Student: The target is adenine DNA glycosylase from Rhodobacterales, and the binder is a 74-residue minibinder.

Target sequence: MPKRSAKKPKPTRHGFVYLARDSSGAWLLQRRPDKGLLGGMLGWPTGDWGQTPPVECPPFDAEWATLPGEVRHTFTHFHLILRIMTATCPDGFVPQAGFLVAKRDFRPSDLPTVMRKAYDLARG

Starting binder: GEERILAIMQRELEYLQRLLDEGADKEIFERAWETARKEFMRVWRENPENDRVEKALEALFEIQELYMERLEAQ

This is the structural model for those sequences.
């Protein structure tokens, strides 16, 4: 090896992403806060992705199911691994944060890549 | 075209990284970063499926995260 050490591997962060839909098929989405990763972009509810260990922060109380598989996304300085959580919104649900997007209005191409990967895994 | 836009974005990322590395004044960094954020978001909205544009935007937010970490460490 040269005098310098080999390049450090990128750190890996773990987190959750929450995909919920109501009985009509509308998806729960939110606009991410302006500060922080992917700020101002459309996405699924997540919570913070920087905590160790990762903390669950579901957007509403429900029996959230863990989808097999995971989102893997590489940023410039770290890898991100997300567990995908799914649930059905309760009847009459009014989101406290975010908004419901009707099935006919939902466009996966409006999502940044990491959020689109979650959708692709959830739909099959 | 696209290569010119990406070169400009890369140059701005390098400038912001230099400001961070040199410990630039808070107001200088935040002003420069916010200016870049507005422009990068505009470019991304105009090119929503361009992976390289999106990677540049990701990098911009990562630089901000590093900045915030340095503030916390003080």
């Amino acid at each position: 090896m040269p005098k310098r050490s080999a390049k450090k591997p990128k750190p890996t962060r773990h987190g959750f992403v929450y995909l919920a839909r109501d009985s009509s098929g509308a998806w729960l989405l939110q606009r991410r806060p302006d500060k922080g990763l992917l700020g101002g972009m459309l996405g699924w509810p997540t919570g913070d992705w920087g905590q160790t260990p990762p903390v669950e922060c579901p957007p509403f109380d429900a029996e959230w199911a863990t989808l097999p598989g995971e989102v893997r996304h590489t940023f410039t300085h770290f890898h991100l691994i997300l567990r995908i959580m799914t649930a059905t919104c309760p009847d009459g649900f009014v989101p406290q944060a975010g908004f419901l997007v009707a099935k006919r209005d939902f466009r996966p191409s409006d999502l940044p890549t990491v959020m689109r990967k979650a959708y692709d895994l959830a739909r099959g | 075209g696209e290569e010119r836009i990406l070169a400009i974005m890369q140059r701005e990322l390098e400038y912001l990284q230099r400001l961070l590395d040199e410990g630039a004044d808070k107001e200088i960094f935040e002003r420069a970063w916010e200016t870049a954020r507005k422009e990068f978001m505009r470019v991304w909205r105009e090119n929503p499926e361009n992976d390289r544009v999106e990677k540049a935007l990701e990098a911009l937010f990562e630089i901000q995260e590093l900045y915030m970490e340095r503030l916390e460490a003080q």

What is the site like?

Tutor: It is mostly loops, notably target Asp34 to Gly39 and Phe75 to Phe78, along with Arg13, Met41, His73, Thr74 and Ser109 to Val114. The structures and binding outcomes here are computed estimates, and none has been measured.

Student: Each step makes a swap in the parent sequence, the best design so far. Binder Phe61, in helix 3, rests against target Leu37, Leu38 and Gly39. After Phe61 to Ile, does the binder attach better?

Tutor: No, it is predicted to attach far less well. No reliable bound arrangement emerges, so contacts cannot explain why.

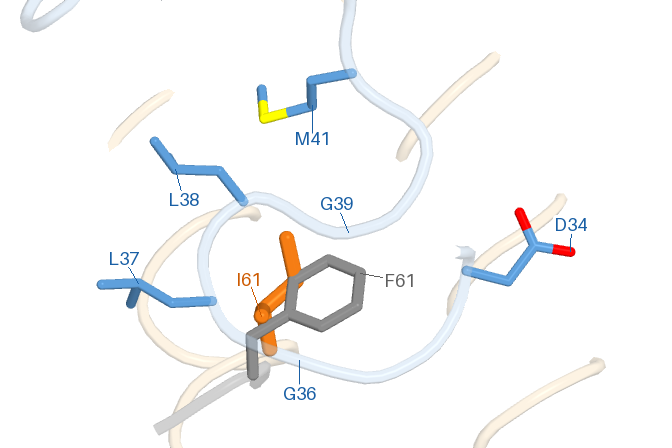
Binder Phe61 to Ile, old side chain gray and new orange, with target Gly36 to Gly39 and Met41 in blue. Dashes in these pictures mark polar contacts in a single prediction; a bond that most other predictions lack is treated as absent in the text.

Student: True or false: swapping that same ring, Phe61 to Met, makes binding less tight.

Tutor: True, predicted binding is weaker. Met touches target Gly39 but neither leucine, though binder Trp33 gains contact with target Lys35. A flexible chain probably covers this loop less well than a broad ring.

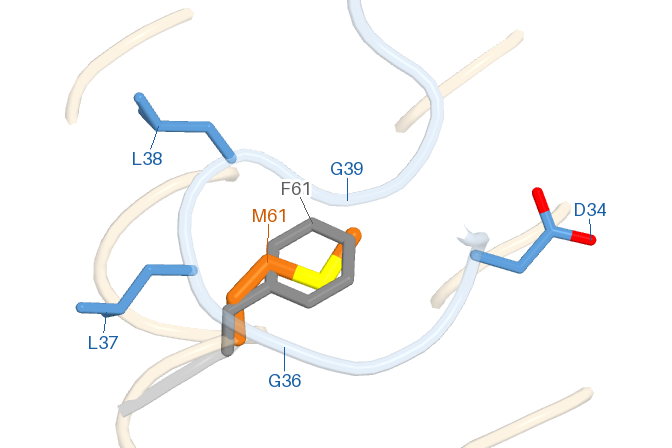
Binder Phe61 to Met, beside target Leu37, Leu38 and Gly39.

Student: Binder Glu62, in helix 3, touches target Phe75, Thr76 and Phe78, and hydrogen-bonds to the His77 side chain and the backbone of Thr76 and His77. Is Glu62 to Gln better, worse or the same?

Tutor: Far worse in the prediction, with no trustworthy placement of the binder. The lost charge may matter, but there are no contacts to judge by.

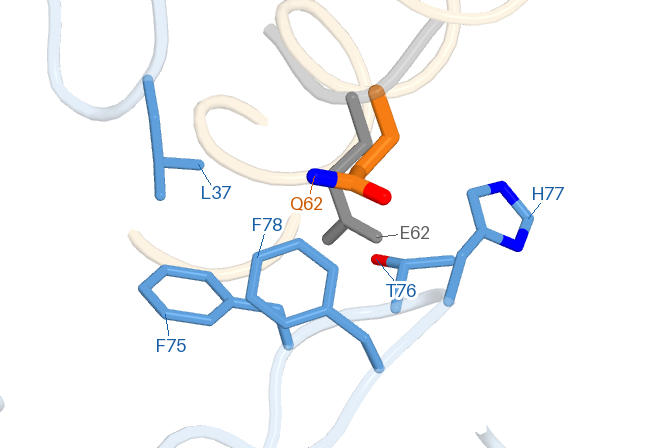
Binder Glu62 to Gln, beside target Phe75 to Phe78.

Student: Binder Glu58, in helix 3, hydrogen-bonds to target His73 and lies against it and Phe75. Does Glu58 to Tyr make the binder less effective?

Tutor: Yes, computed binding is much weaker. Tyr additionally reaches target Leu38, Met41 and Val114 and bonds to the Thr113 backbone. But the His73 hydrogen bond goes, as does the one from binder Lys55 to the target Thr74 backbone. Extra packing apparently cannot replace them.

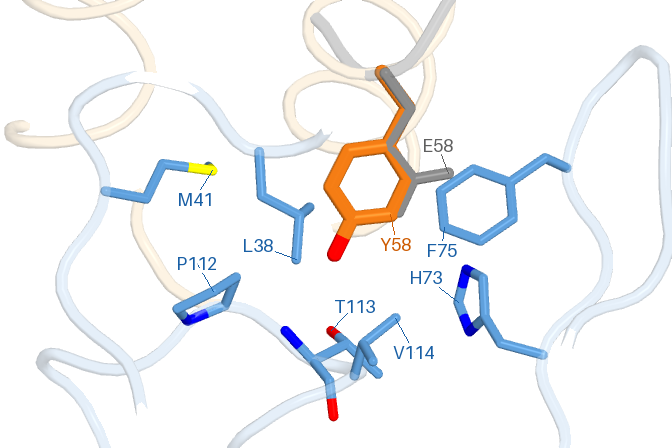
Binder Glu58 to Tyr, among target Leu38, Met41, His73, Phe75, Thr113 and Val114.

Student: Binder Glu27, in helix 2, has no lasting contact with the target. Does binding survive Glu27 to Arg intact?

Tutor: Yes, and it is predicted to improve, so Arg27 joins the parent sequence. It makes no lasting contact either, though binder Trp44 now meets target Pro112. The contacts offer no direct explanation.

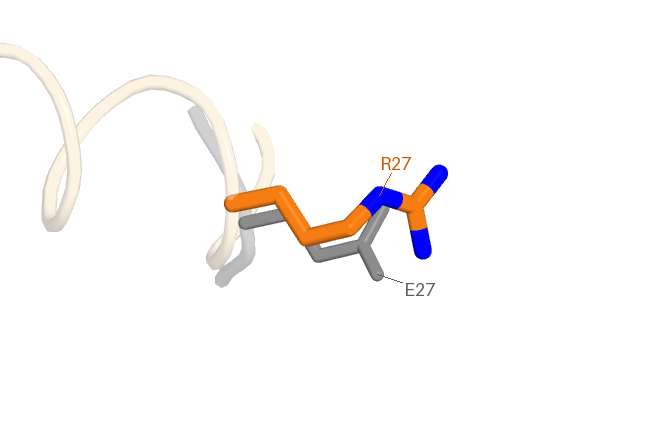
Binder Glu27 to Arg, with no target residue near enough to draw.

Student: Back at binder Phe61, on target Leu37 to Gly39, does Phe61 to Gln improve affinity?

Tutor: No, modelled affinity drops. Gln still touches both leucines and hydrogen-bonds to the target backbone at Leu38 and Gly39, while binder Arg37 gains a salt bridge to target Asp34. Polar bonds seem a poor trade for burying an aromatic ring here.

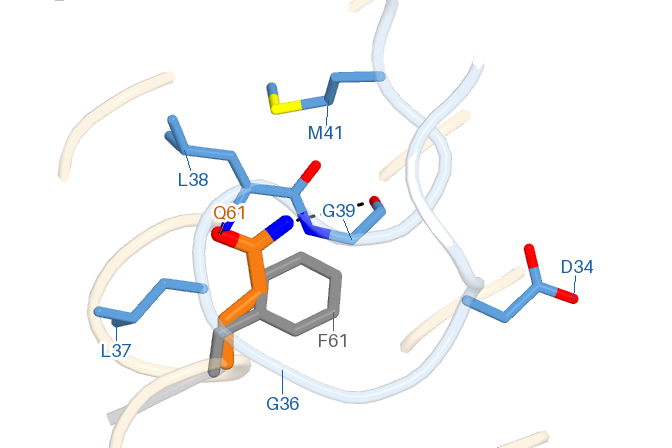
Binder Phe61 to Gln, near target Asp34, Leu37, Leu38 and Gly39.

Student: In the parent sequence, binder Arg37 in helix 2 has no stable target partner. After Arg37 to Lys, does the binder attach better?

Tutor: Yes, it is expected to, and Lys37 is carried forward. It hydrogen-bonds to the target Gly39 backbone, and binder Phe61 now also touches target Met41. Both side chains are positive, so Lys probably just fits that backbone better.

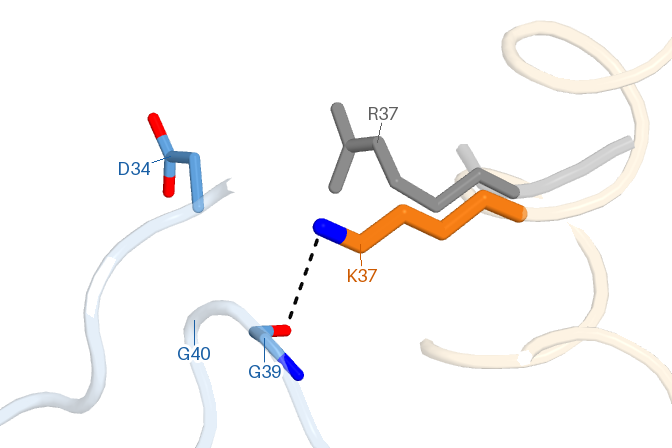
Binder Arg37 to Lys, near target Asp34, Gly39 and Gly40.

Student: Binder Phe61 now covers target Leu37 to Gly39 and Met41. True or false: Phe61 to Gln binds less tightly than this parent sequence.

Tutor: True, far less tightly by prediction. Gln again bonds to the target backbone at Leu38 and Gly39, but nestles only against Leu38. Losing nonpolar coverage is the likely cost.

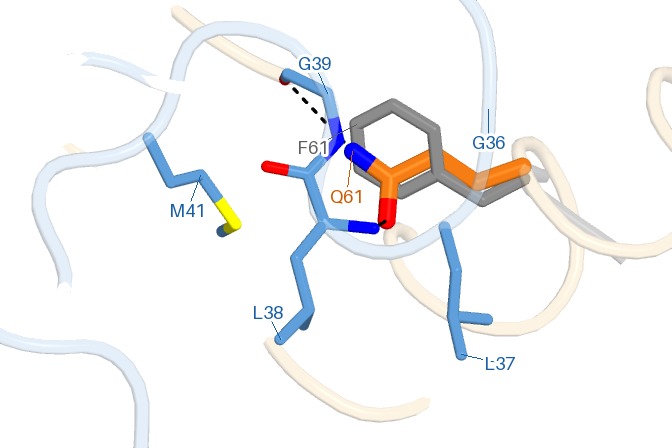
Binder Phe61 to Gln, beside target Gly36 to Gly39 and Met41.

Student: Binder Glu58 still engages target His73 and Phe75. Is Glu58 to Asn better, worse or the same?

Tutor: Much worse, as computed. Asn keeps target Phe75 but loses His73, and binder Lys55 loses its bond to target Thr74. Shorter reach and missing charge could both contribute.

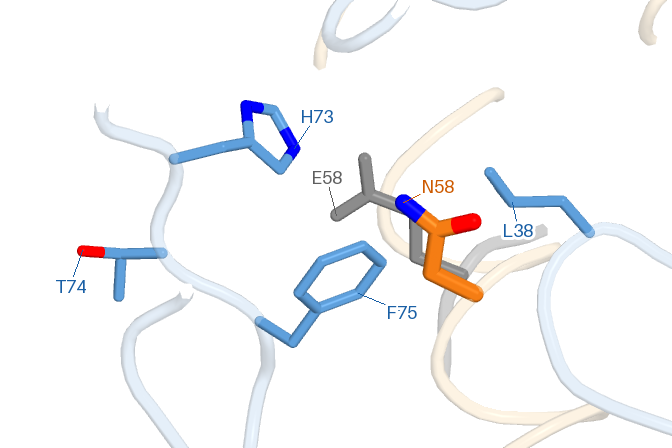
Binder Glu58 to Asn, beside target His73, Thr74 and Phe75.

Student: Binder Glu62 lies along target Phe75 to Phe78, bonding to both backbone and side chain of Thr76 and His77. Does Glu62 to Ser make the binder less effective?

Tutor: Yes, in the model it binds less well. Ser touches only target Thr76 and His77, without those hydrogen bonds. It is probably too short to span the loop.

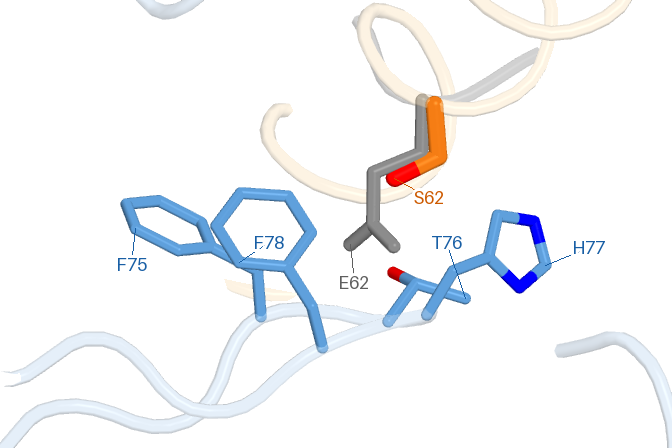
Binder Glu62 to Ser, beside target Phe75 to Phe78.

Student: Binder Ala59, in helix 3, just grazes target Thr76. Does binding survive Ala59 to Leu intact?

Tutor: Yes, and predicted binding improves, so this step puts Leu59 in the parent sequence. Leu settles against target Thr76, and binder Leu66 gains contact with target His77. The larger side chain seems to fill spare room beside the loop.

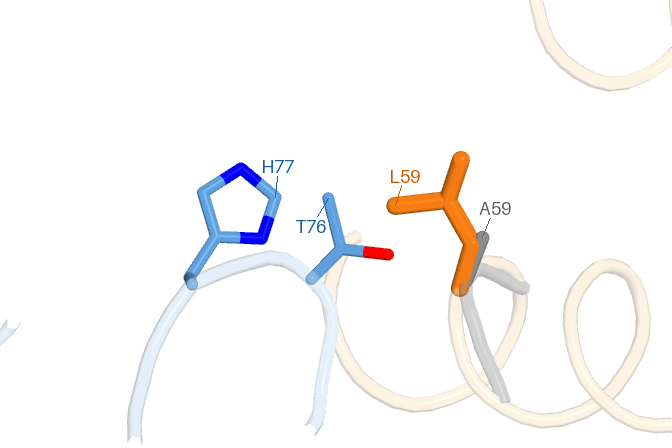
Binder Ala59 to Leu, beside target Thr76 and His77.

Student: Binder Glu62 still spans target Phe75 to Phe78 and bonds to that loop. Does Glu62 to His improve affinity?

Tutor: No, computed affinity falls sharply. His touches and bonds to target His77 alone, and the backbone bonds vanish. Binder Lys37 also loses target Gly39, and binder Leu59 loses target Thr76, suggesting the ring unsettles the wider fit.

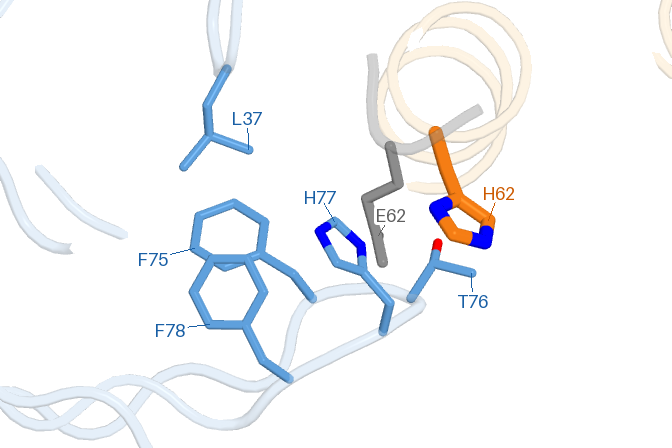
Binder Glu62 to His, near target Leu37 and Phe75 to Phe78.

Student: Binder Phe61 remains on target Leu37 to Gly39 and Met41. With this parent sequence, does Phe61 to Met help the binder attach?

Tutor: No, it is predicted to attach less well. Met again keeps only target Gly39, while binder Lys37 leaves that residue for target Asp34. Being hydrophobic is apparently insufficient without the ring's shape.

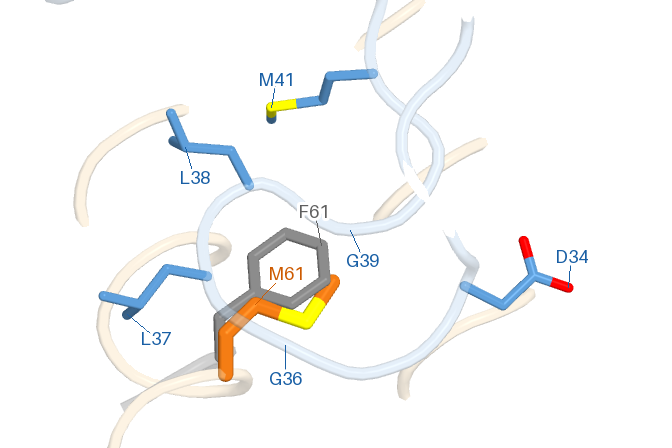
Binder Phe61 to Met, near target Asp34, Leu37 to Gly39 and Met41.

Student: And binder Glu62, bonded to target Thr76 and His77? True or false: Glu62 to Gln binds less tightly than the present parent sequence.

Tutor: True, and the predicted loss is large. Gln keeps the packing and backbone bonds, but loses the bond to the target His77 side chain, and binder Leu66 slips off that histidine. Since the shape hardly changes, the charged carboxylate probably matters.

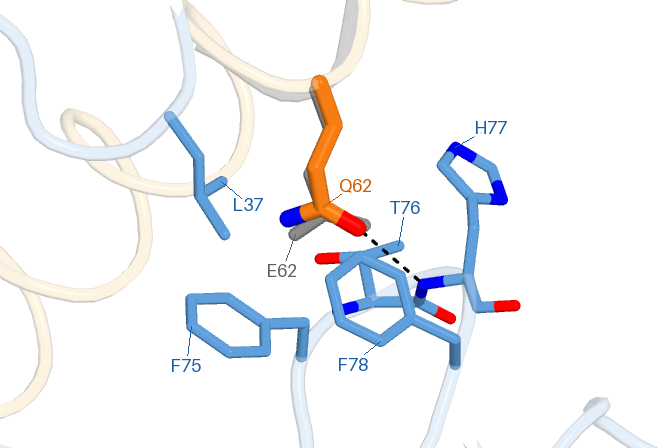
Binder Glu62 to Gln, with target Phe75, Thr76, His77 and Phe78.

Student: Binder Glu58 bonds to target His73 and presses on it and Phe75. Is Glu58 to Asp better, worse or the same?

Tutor: Worse, by prediction. Asp retains the charge, the hydrogen bond and the Phe75 contact, but no longer lies snugly against target His73. Length seems to count as well as charge.

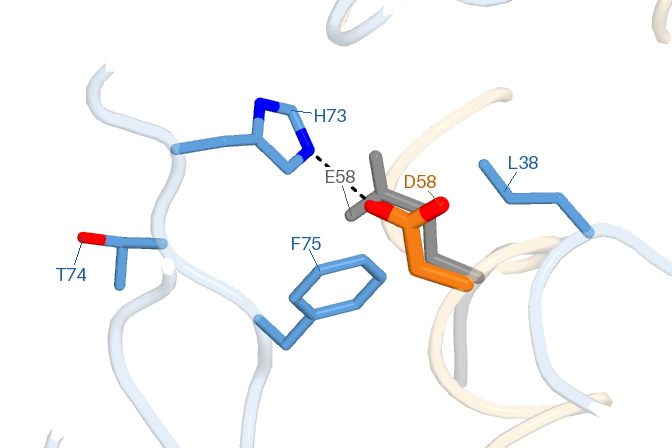
Binder Glu58 to Asp, beside target His73, Thr74 and Phe75.

Student: The binder's Met41, in helix 2, leans on the target's own Met41. Does binder Met41 to Asn make it less effective?

Tutor: Yes, modelled binding is far weaker. Asn holds no lasting contact. Binder Lys37, Trp44 and Phe61 also lose target Gly39, Leu111 and Leu38, respectively. The long nonpolar side chain probably supports this whole patch.

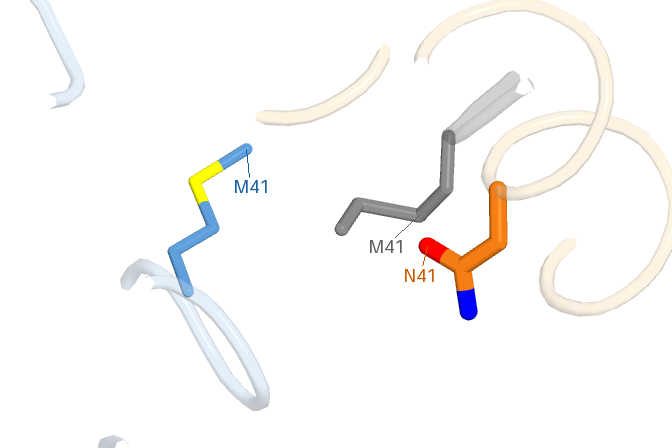
Binder Met41 to Asn, beside target Met41.

Student: Which design is best overall?

Tutor: The one carrying Glu27 to Arg, Arg37 to Lys and Ala59 to Leu. It is predicted to bind far better than the start, with a confidently modelled interface.

Final binder: GEERILAIMQRELEYLQRLLDEGADKRIFERAWETAKKEFMRVWRENPENDRVEKALELLFEIQELYMERLEAQ

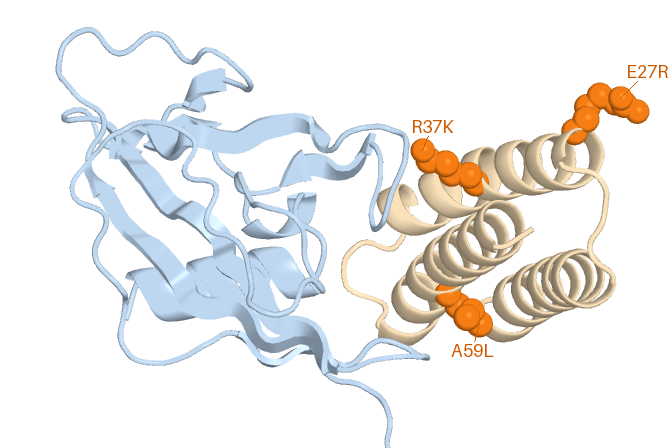
The final complex, target pale blue and binder pale orange, with side chains that differ from the start as orange spheres.

Student: So what does this target want from a binder?

Tutor: The predictions favor a hydrophobic patch together with well-placed acids. They prefer an aromatic Phe at binder position 61, over target Leu37 to Gly39 and Met41, and a long nonpolar Met at binder position 41, against target Met41. Binder positions 58 and 62 do best with full-length, charged Glu, the first for target His73 and the second for the Thr76 and His77 loop.

Around that core, they favor binder Lys37 at the target Gly39 backbone, binder Leu59 against target Thr76 and, for unclear reasons, binder Arg27. Other contacts include binder Trp44 and Glu54 around target Pro112, and salt bridges from binder Glu30 and Glu65 to target Lys35 and Arg13, respectively, though no swap tests them.

The predictions argue against replacing the binder's Phe61 ring, making its Met41 short and polar, or giving Glu58 or Glu62 a shorter, neutral or ring-shaped substitute, even when that adds contacts elsewhere.